# Design review: a helical minibinder against the sulfurtransferase GlpE

The target was the thiosulfate sulfurtransferase GlpE from Gammaproteobacteria.

Target sequence: MSNWTHITADELLPNITEWNIVDIRDGNAFSQGHIPGAFHLTNDNVYDYIHKHDFTTPLVVVCYVGNSSRGAAEVLSNSGFENVYSLDGGMSFWRSAHPNIIEFQDD

Starting binder sequence: MRRRRRLSEAEIRRRRRLVERAYRRFAAAVRRRYSRDDPEARRLRSELISEARALRAALQLVLLIRYYPD

Predicted structure:
Amino acid sequence: MSNWTHITADELLPNITEWNIVDIRDGNAFSQGHIPGAFHLTNDNVYDYIHKHDFTTPLVVVCYVGNSSRGAAEVLSNSGFENVYSLDGGMSFWRSAHPNIIEFQDD
Amino acid sequence: MRRRRRLSEAEIRRRRRLVERAYRRFAAAVRRRYSRDDPEARRLRSELISEARALRAALQLVLLIRYYPD
Repeated sequence: MSNWTHITADELLPNITEWNIVDIRDGNAFSQGHIPGAFHLTNDNVYDYIHKHDFTTPLVVVCYVGNSSRGAAEVLSNSGFENVYSLDGGMSFWRSAHPNIIEFQDD
Repeated sequence: MRRRRRLSEAEIRRRRRLVERAYRRFAAAVRRRYSRDDPEARRLRSELISEARALRAALQLVLLIRYYPD
């Protein structure tokens, strides 16, 4: 049963420190800017993420423009996550709406 | 250096359905194989279905992450 919901950038903003955020974009896109505290969900870590993560904390899925994150949200919801959201407009809109609230990973 | 290989949305949906069907057939077989109502059978059944569910989710996400450009 699919229980995911849409969320806007403005609705997500007050929750970015308390909710879990996963970013499914490629590594270069993630390094060039992501929502603060976002976890980079990749082919290499997705199985472990599902097995050891807290299913009760709200989980937001972020992609490039908000399309593939809907499918990912459905999958995660069906895997046991209780409150899953797909970010409308993805990282593209987040950059437009909150250009000063972006974390970089330049190590 | 090669561009990420793309698949059509229809092809991705077809592959996701195949994964789902395989999972359902496996889960049904596990439930039949370990249908006894004792603690060991219940534990093994639960563990196998949990692992299969996680694998299904991982495969579904790989299709979305790797082959669906957005």

Every structure and every effect on binding described here was predicted by computation, and none was measured.

## R53→A/Q60→K/R66→V

This triple mutant was predicted to impair binding relative to the starting design, which remained the current lead. All three positions lay in the binder's second helix. Q60 had packed against target V75, while R53 and R66 had only grazed target N78 and N43, respectively.

The mutant could not be placed on the target with confidence, so its new contacts were unknown. A lysine charge beside the nonpolar V75 may have been unfavorable, but the loss could not be assigned to any one mutation.

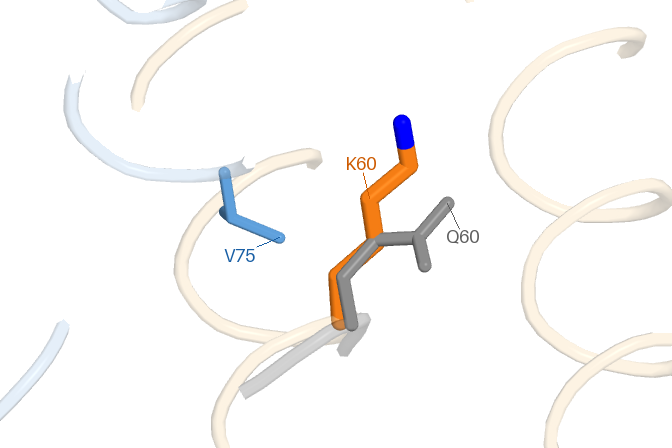
Close-up of Q60→K near target V75, with the old side chain in gray, the new one in orange and target residues in blue. Dashes in these pictures mark polar contacts in a single prediction; the discussion ignores those that don't recur across predictions.

## R56→K/L64→K/D70→N

Computed binding went down with these three mutations, and they were not kept. In the second helix, binder R56 had lightly touched target N78, and L64 had rested on target G71 and A72. D70, the binder's last residue, had packed against target C63 and Y64 and formed hydrogen bonds to target S68 and the backbone of V65.

No reliable bound structure emerged. Glycine and alanine leave a shallow helical surface that a nonpolar side chain can cover, so lysine at binder position 64 was a plausible liability, although it was never tested alone.

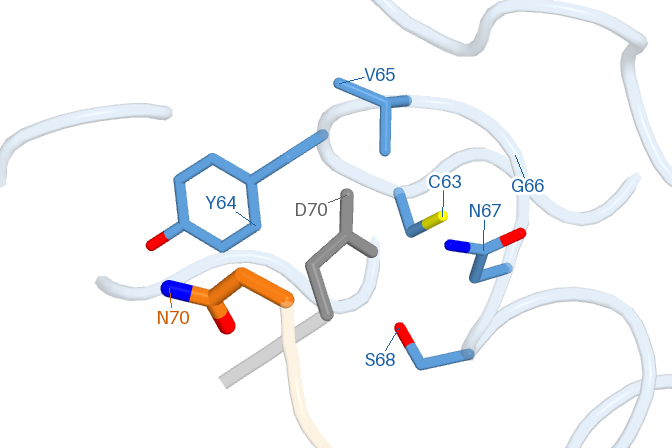
Close-up of D70→N with target residues C63 through S68.

## R16→Y/A54→V/D70→L

This combination was predicted to be neutral, and the current lead stayed as it was. Binder R16, in the first helix, had brushed target G71 and V75, and A54, in the second, had packed on target Y47. Leucine at position 70 removed the carboxylate from a residue that had been hydrogen bonding to the target loop.

The mutant's placement was uncertain, which made the tie weak evidence. Each mutation might have been tolerated, or gains and losses might have cancelled.

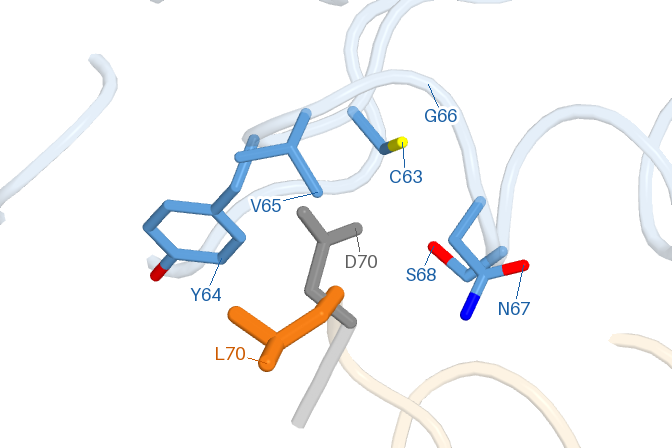
Close-up of D70→L with target residues C63 through S68.

## A57→P

Proline at binder position 57 was predicted to be deleterious and was dropped. The alanine sat within the second helix, in marginal contact with target I50, V75 and S79. The mutant had no dependable binding geometry, so the cause could only be inferred. Proline lacks the backbone amide hydrogen that a helix needs, and its ring adds bulk where the binder passed close to the target.

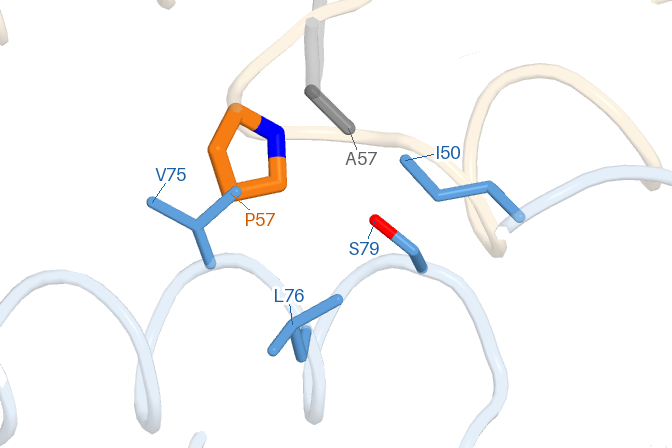
Close-up of A57→P, with the mutant laid onto the earlier design's pose, beside target I50, V75, L76 and S79.

## R4→M/R53→T/A54→E

These mutations together were predicted to impair binding, leaving the current lead unchanged. Binder R4, in the N-terminal loop, had made no consistent contact, R53 had been at the edge of target N78, and A54 had lain against target Y47.

The mutant's position on the target was unresolved. Glutamate would have brought a charge to a close packing site, and threonine favors helices less than arginine does. Either could have contributed.

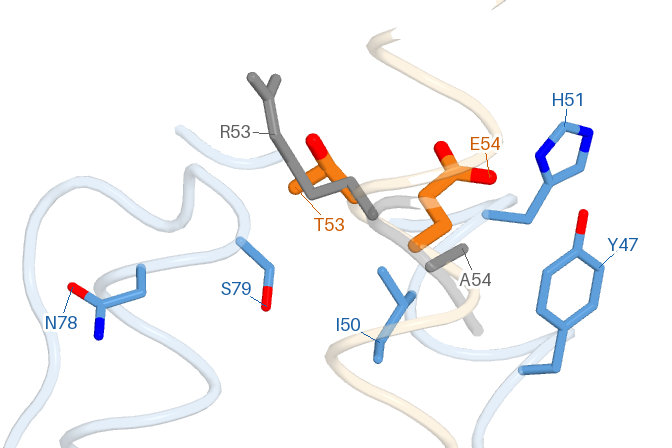
Close-up of A54→E and R53→T with target Y47, I50, H51, N78 and S79.

## Y68→F

Computed binding was essentially unchanged by this mutation, which was not adopted. Binder Y68, in the C-terminal loop, had packed against target S68, whereas phenylalanine made only glancing contact with it. Losing the hydroxyl and loosening this contact had no evident cost, suggesting that neither contributed much.

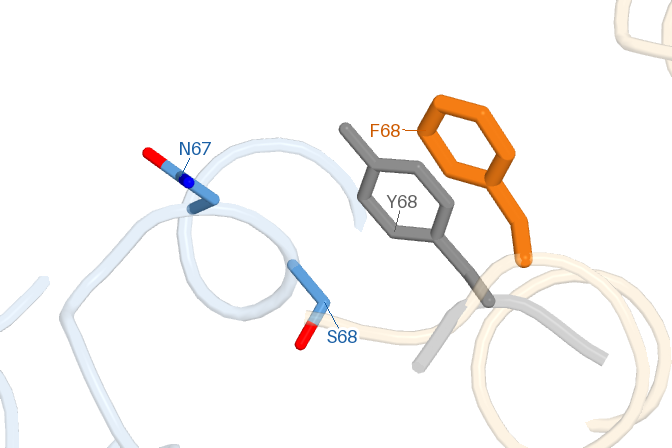
Close-up of Y68→F with target N67 and S68.

## L61→Y

Tyrosine at binder position 61 was predicted to impair binding, so leucine stayed. From the second helix, L61 had reached into a nonpolar patch formed by target V46, A72, V75 and L76. The mutant yielded no trustworthy complex. The patch probably suited a compact aliphatic side chain and had neither room for a rigid ring nor a ready partner for its hydroxyl.

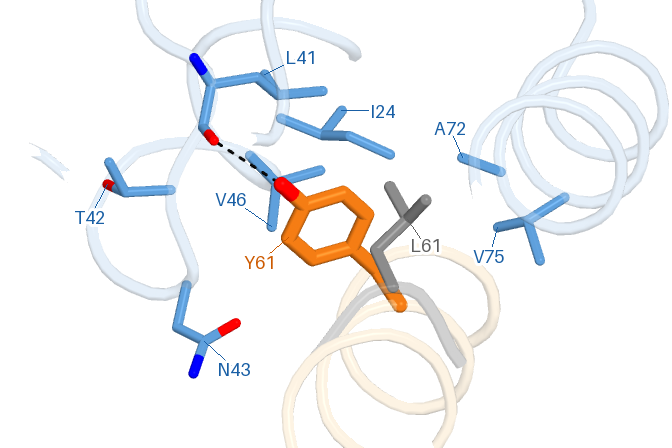
Close-up of L61→Y among target I24, L41, N43, V46, A72 and V75.

## S50→L

This mutation was predicted to be neutral and was not carried forward. Binder S50, in the second helix, had no persistent contact with the target, and the leucine mutant could not be positioned with any certainty. There was thus no sign that a larger nonpolar side chain found anything useful to pack against.

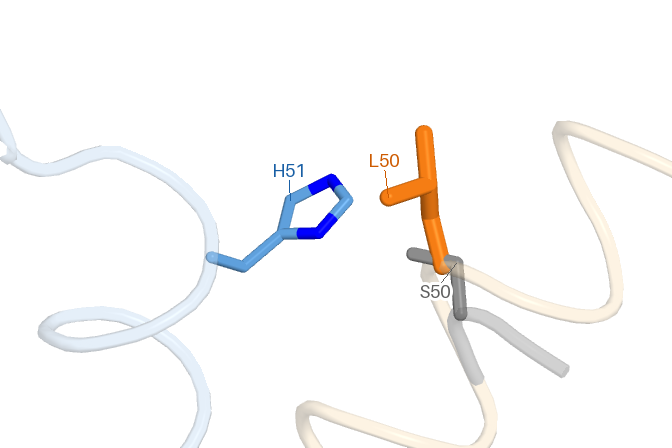
Close-up of S50→L near target H51.

## E51→R

Arginine at binder position 51 was predicted to improve binding by a large margin, and this mutant became the current lead. The glutamate, in the second helix, had formed a hydrogen bond to target Y47. Arginine gave up that bond and packed against target H51 instead.

Its long side chain and flat guanidinium group are well suited to lying against a histidine ring. The target also carries more acidic than basic residues, so the charge reversal may have helped more generally. The one exchanged contact did not clearly account for the size of the gain.

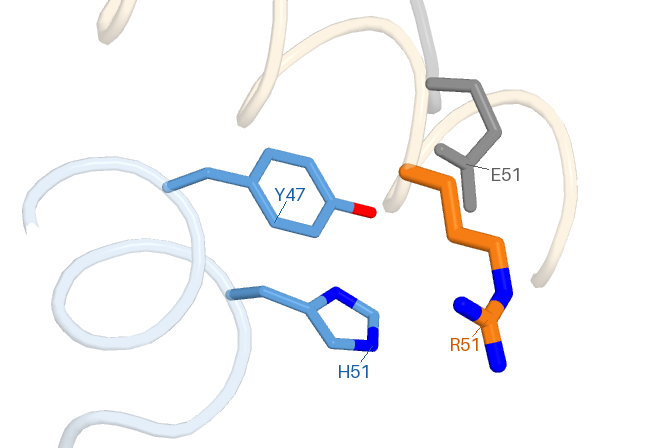
Close-up of E51→R with target Y47 and H51.

## P69→I

Computed binding fell when this mutation was added to the current lead, and it was discarded. Binder P69, in the C-terminal loop, had only skimmed target S68, and isoleucine made no stable contact at all. So small a change in contacts hardly explained the result. Proline restricts the backbone and may have held the tail in a useful shape.

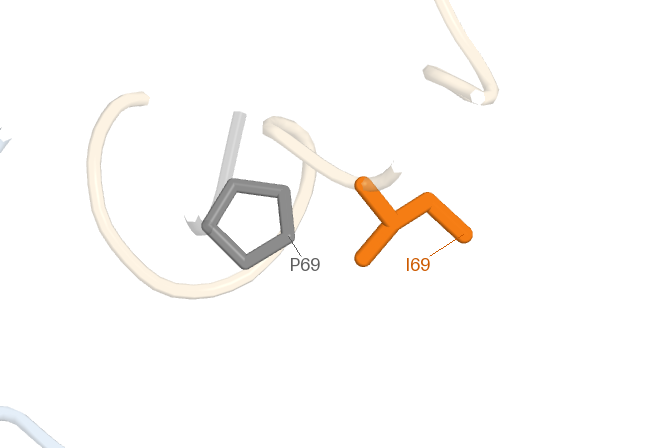
Close-up of P69→I, with the old binder laid onto the new pose and no target residue close enough to be drawn.

## D70→L

Tested alone on the current lead, this mutation was predicted to be neutral, and aspartate was retained. In that design, binder D70 had made backbone-to-backbone hydrogen bonds with target N67 and S68. Leucine made such bonds with target V65 and N67 and also packed on target Y64.

Because the terminal residue held the target loop through its main chain in both cases, the identity of its side chain may have mattered little.

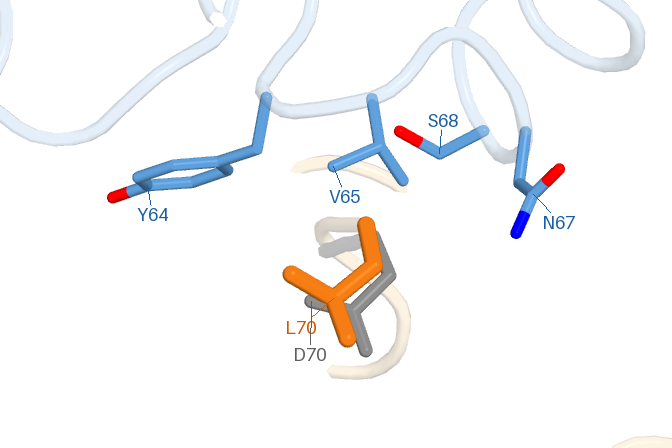
Close-up of D70→L with target Y64, V65, N67 and S68.

## A57→L

Leucine at binder position 57 was predicted to be strongly deleterious and was rejected. In the current lead, A57 had packed against target I50, but the mutant gave no credible bound arrangement. Although leucine suits both helices and nonpolar neighbors, it probably did not fit between the binder helix and the target. Limited space would also agree with the earlier proline result.

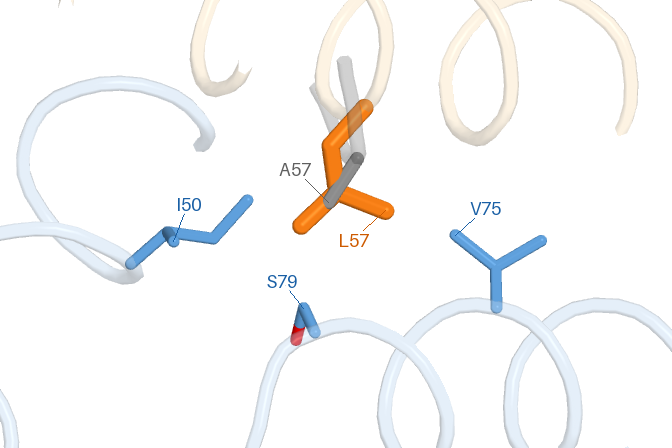
Close-up of A57→L with target I50, V75 and S79.

## P69→D

This mutation was predicted to impair binding, and the current lead was kept. Aspartate lost the proline's faint contact with target S68 and formed no lasting one of its own. The neighboring binder residue, Y68, also stopped packing on target S68. That secondary loss was consistent with proline organizing the tail.

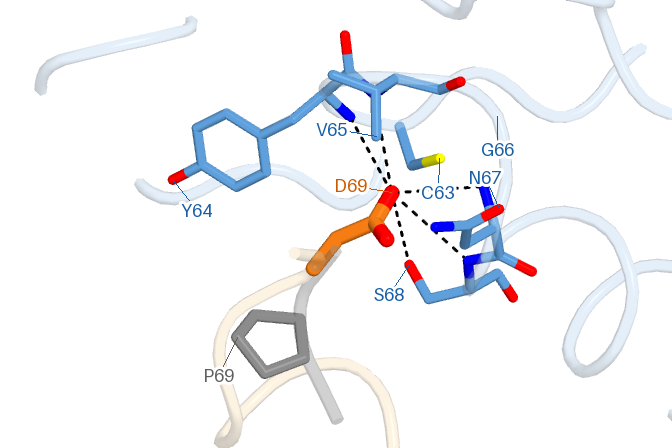
Close-up of P69→D with target residues C63 through S68.

## P69→S

Computed binding also went down with serine, so proline remained at binder position 69. Like the other replacements, serine made no regular contact with the target, where proline had just reached target S68. Nonpolar, acidic and small polar side chains had now all been unfavorable, which pointed to the loss of proline's backbone constraint as the likely common cause.

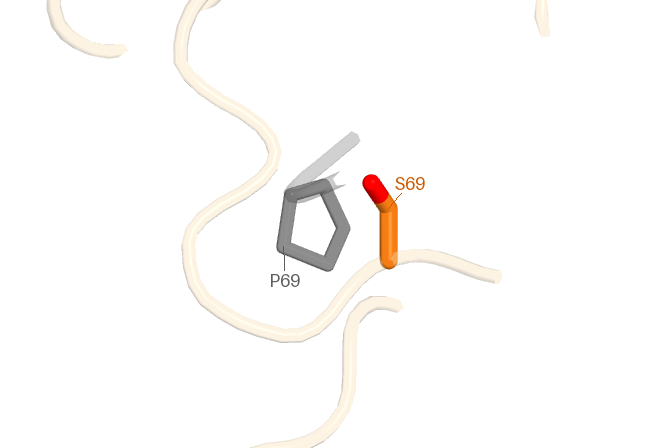
Close-up of P69→S, with the old binder laid onto the new pose and no target residue near enough to be shown.

## A57→G

Glycine at binder position 57 was predicted to improve binding, and the mutant, which retained R51, became the current lead. Alanine had packed on target I50, whereas glycine only lightly touched target I50, V75 and S79.

The gain came without any new packing at this position and despite glycine's usual cost to helix stability. Together with the proline and leucine results, it suggested a tight spot where removing even a methyl group let the helix settle more comfortably against the target.

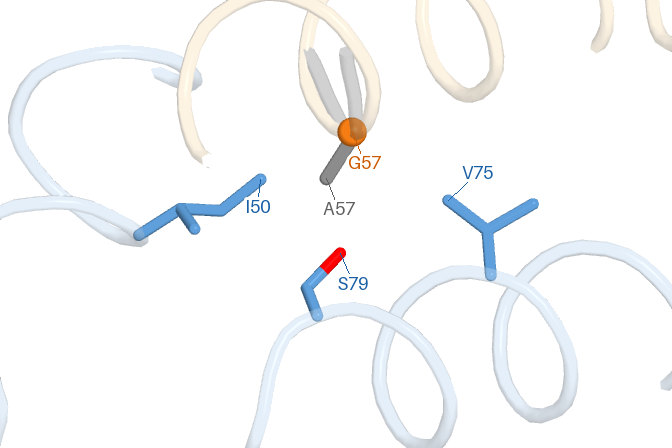
Close-up of A57→G with target I50, V75 and S79.

## I65→L

This conservative mutation was predicted to be deleterious and was not kept. Binder I65, near the end of the second helix, had packed on target T42 in the current lead, while leucine packed on target I24.

Other contacts shifted too. Binder R16 lost its salt bridge to target E74, and binder Y68 lost its packing on target S68. Binder D70 gained packing on target Y64 but lost its backbone hydrogen bond to target N67. The different branching of leucine may have nudged the whole binder, at a cost to several interactions.

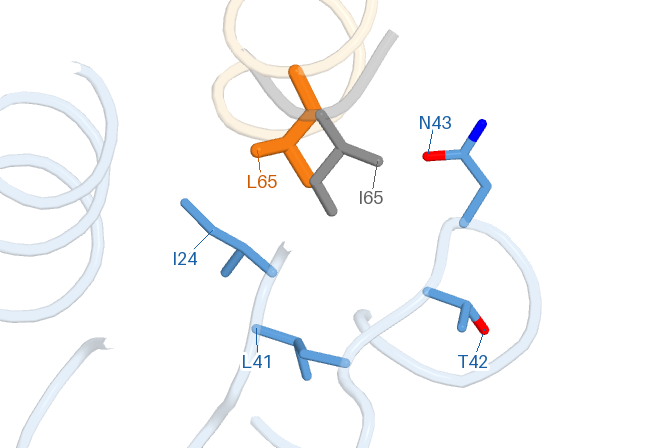
Close-up of I65→L with target I24, L41, T42 and N43.

## L59→I/L64→I/Y68→S

This triple mutant was predicted to be beneficial and became the current lead. Binder position 59, in the second helix, had no steady contact before or after. At binder position 64, leucine had covered target G71 and A72, whereas isoleucine covered target S68 and G71. Serine at binder position 68 kept only a trace of the tyrosine's contact with target S68, and binder D70 lost its backbone hydrogen bonds to target N67 and S68.

Isoleucine may have fitted the shallow surface better once the nearby aromatic ring was gone. No mutation was isolated, however, and the contacts alone did not explain the gain.

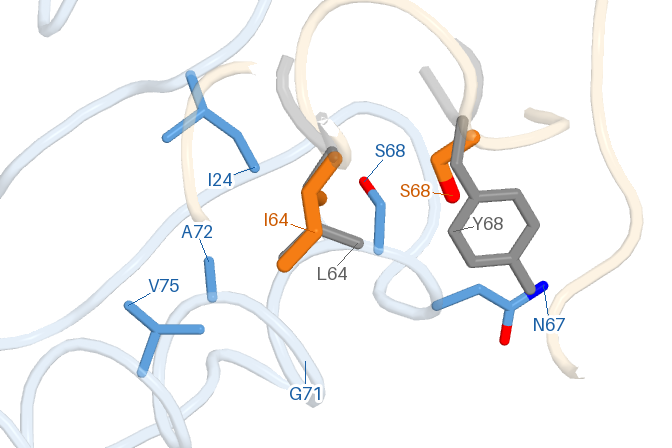
Close-up of L64→I and Y68→S with target I24, N67, S68, G71, A72 and V75.

## The final design and what GlpE wants from a binder

The best design overall carried E51→R/A57→G/L59→I/L64→I/Y68→S. Its computed binding was far better than that of the starting design, and its interface was predicted with confidence.

Final binder sequence: MRRRRRLSEAEIRRRRRLVERAYRRFAAAVRRRYSRDDPEARRLRSELISRARALRGAIQLVLIIRYSPD

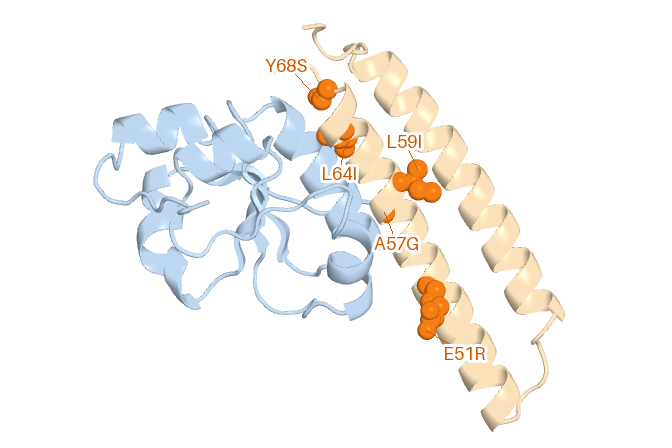
The whole final complex, with the target in pale blue, the binder in pale orange and the side chains that differ from the start as orange spheres.

The predictions favored a binder helix lying close against a largely nonpolar face of GlpE. At its center, binder L61 packed on target V46, A72, V75 and L76, with Q60 also against target V75. On one side, binder A54 met target Y47, I50 and H51, L55 met target Y47, and A58 met target V46 and Y47. On the other, binder V62 packed on target N43, I64 on target S68 and G71, and I65 on target I24. At the rim, binder R16 formed a salt bridge with target E74, and R56 formed a hydrogen bond to the backbone of target N78. Several of these residues were never varied alone, so their importance rested on the modelled contacts.

The clearest predicted preferences in the binder were arginine over glutamate at 51, glycine at 57, leucine over tyrosine at 61, isoleucine over leucine at 65 and proline at 69. Positions 68 and 70 appeared more permissive. The predictions argued against bulk or proline at 57, an aromatic ring at 61 and replacement of P69. Less firmly, because those mutations came in groups, they argued against charges at the packing positions 54, 60 and 64.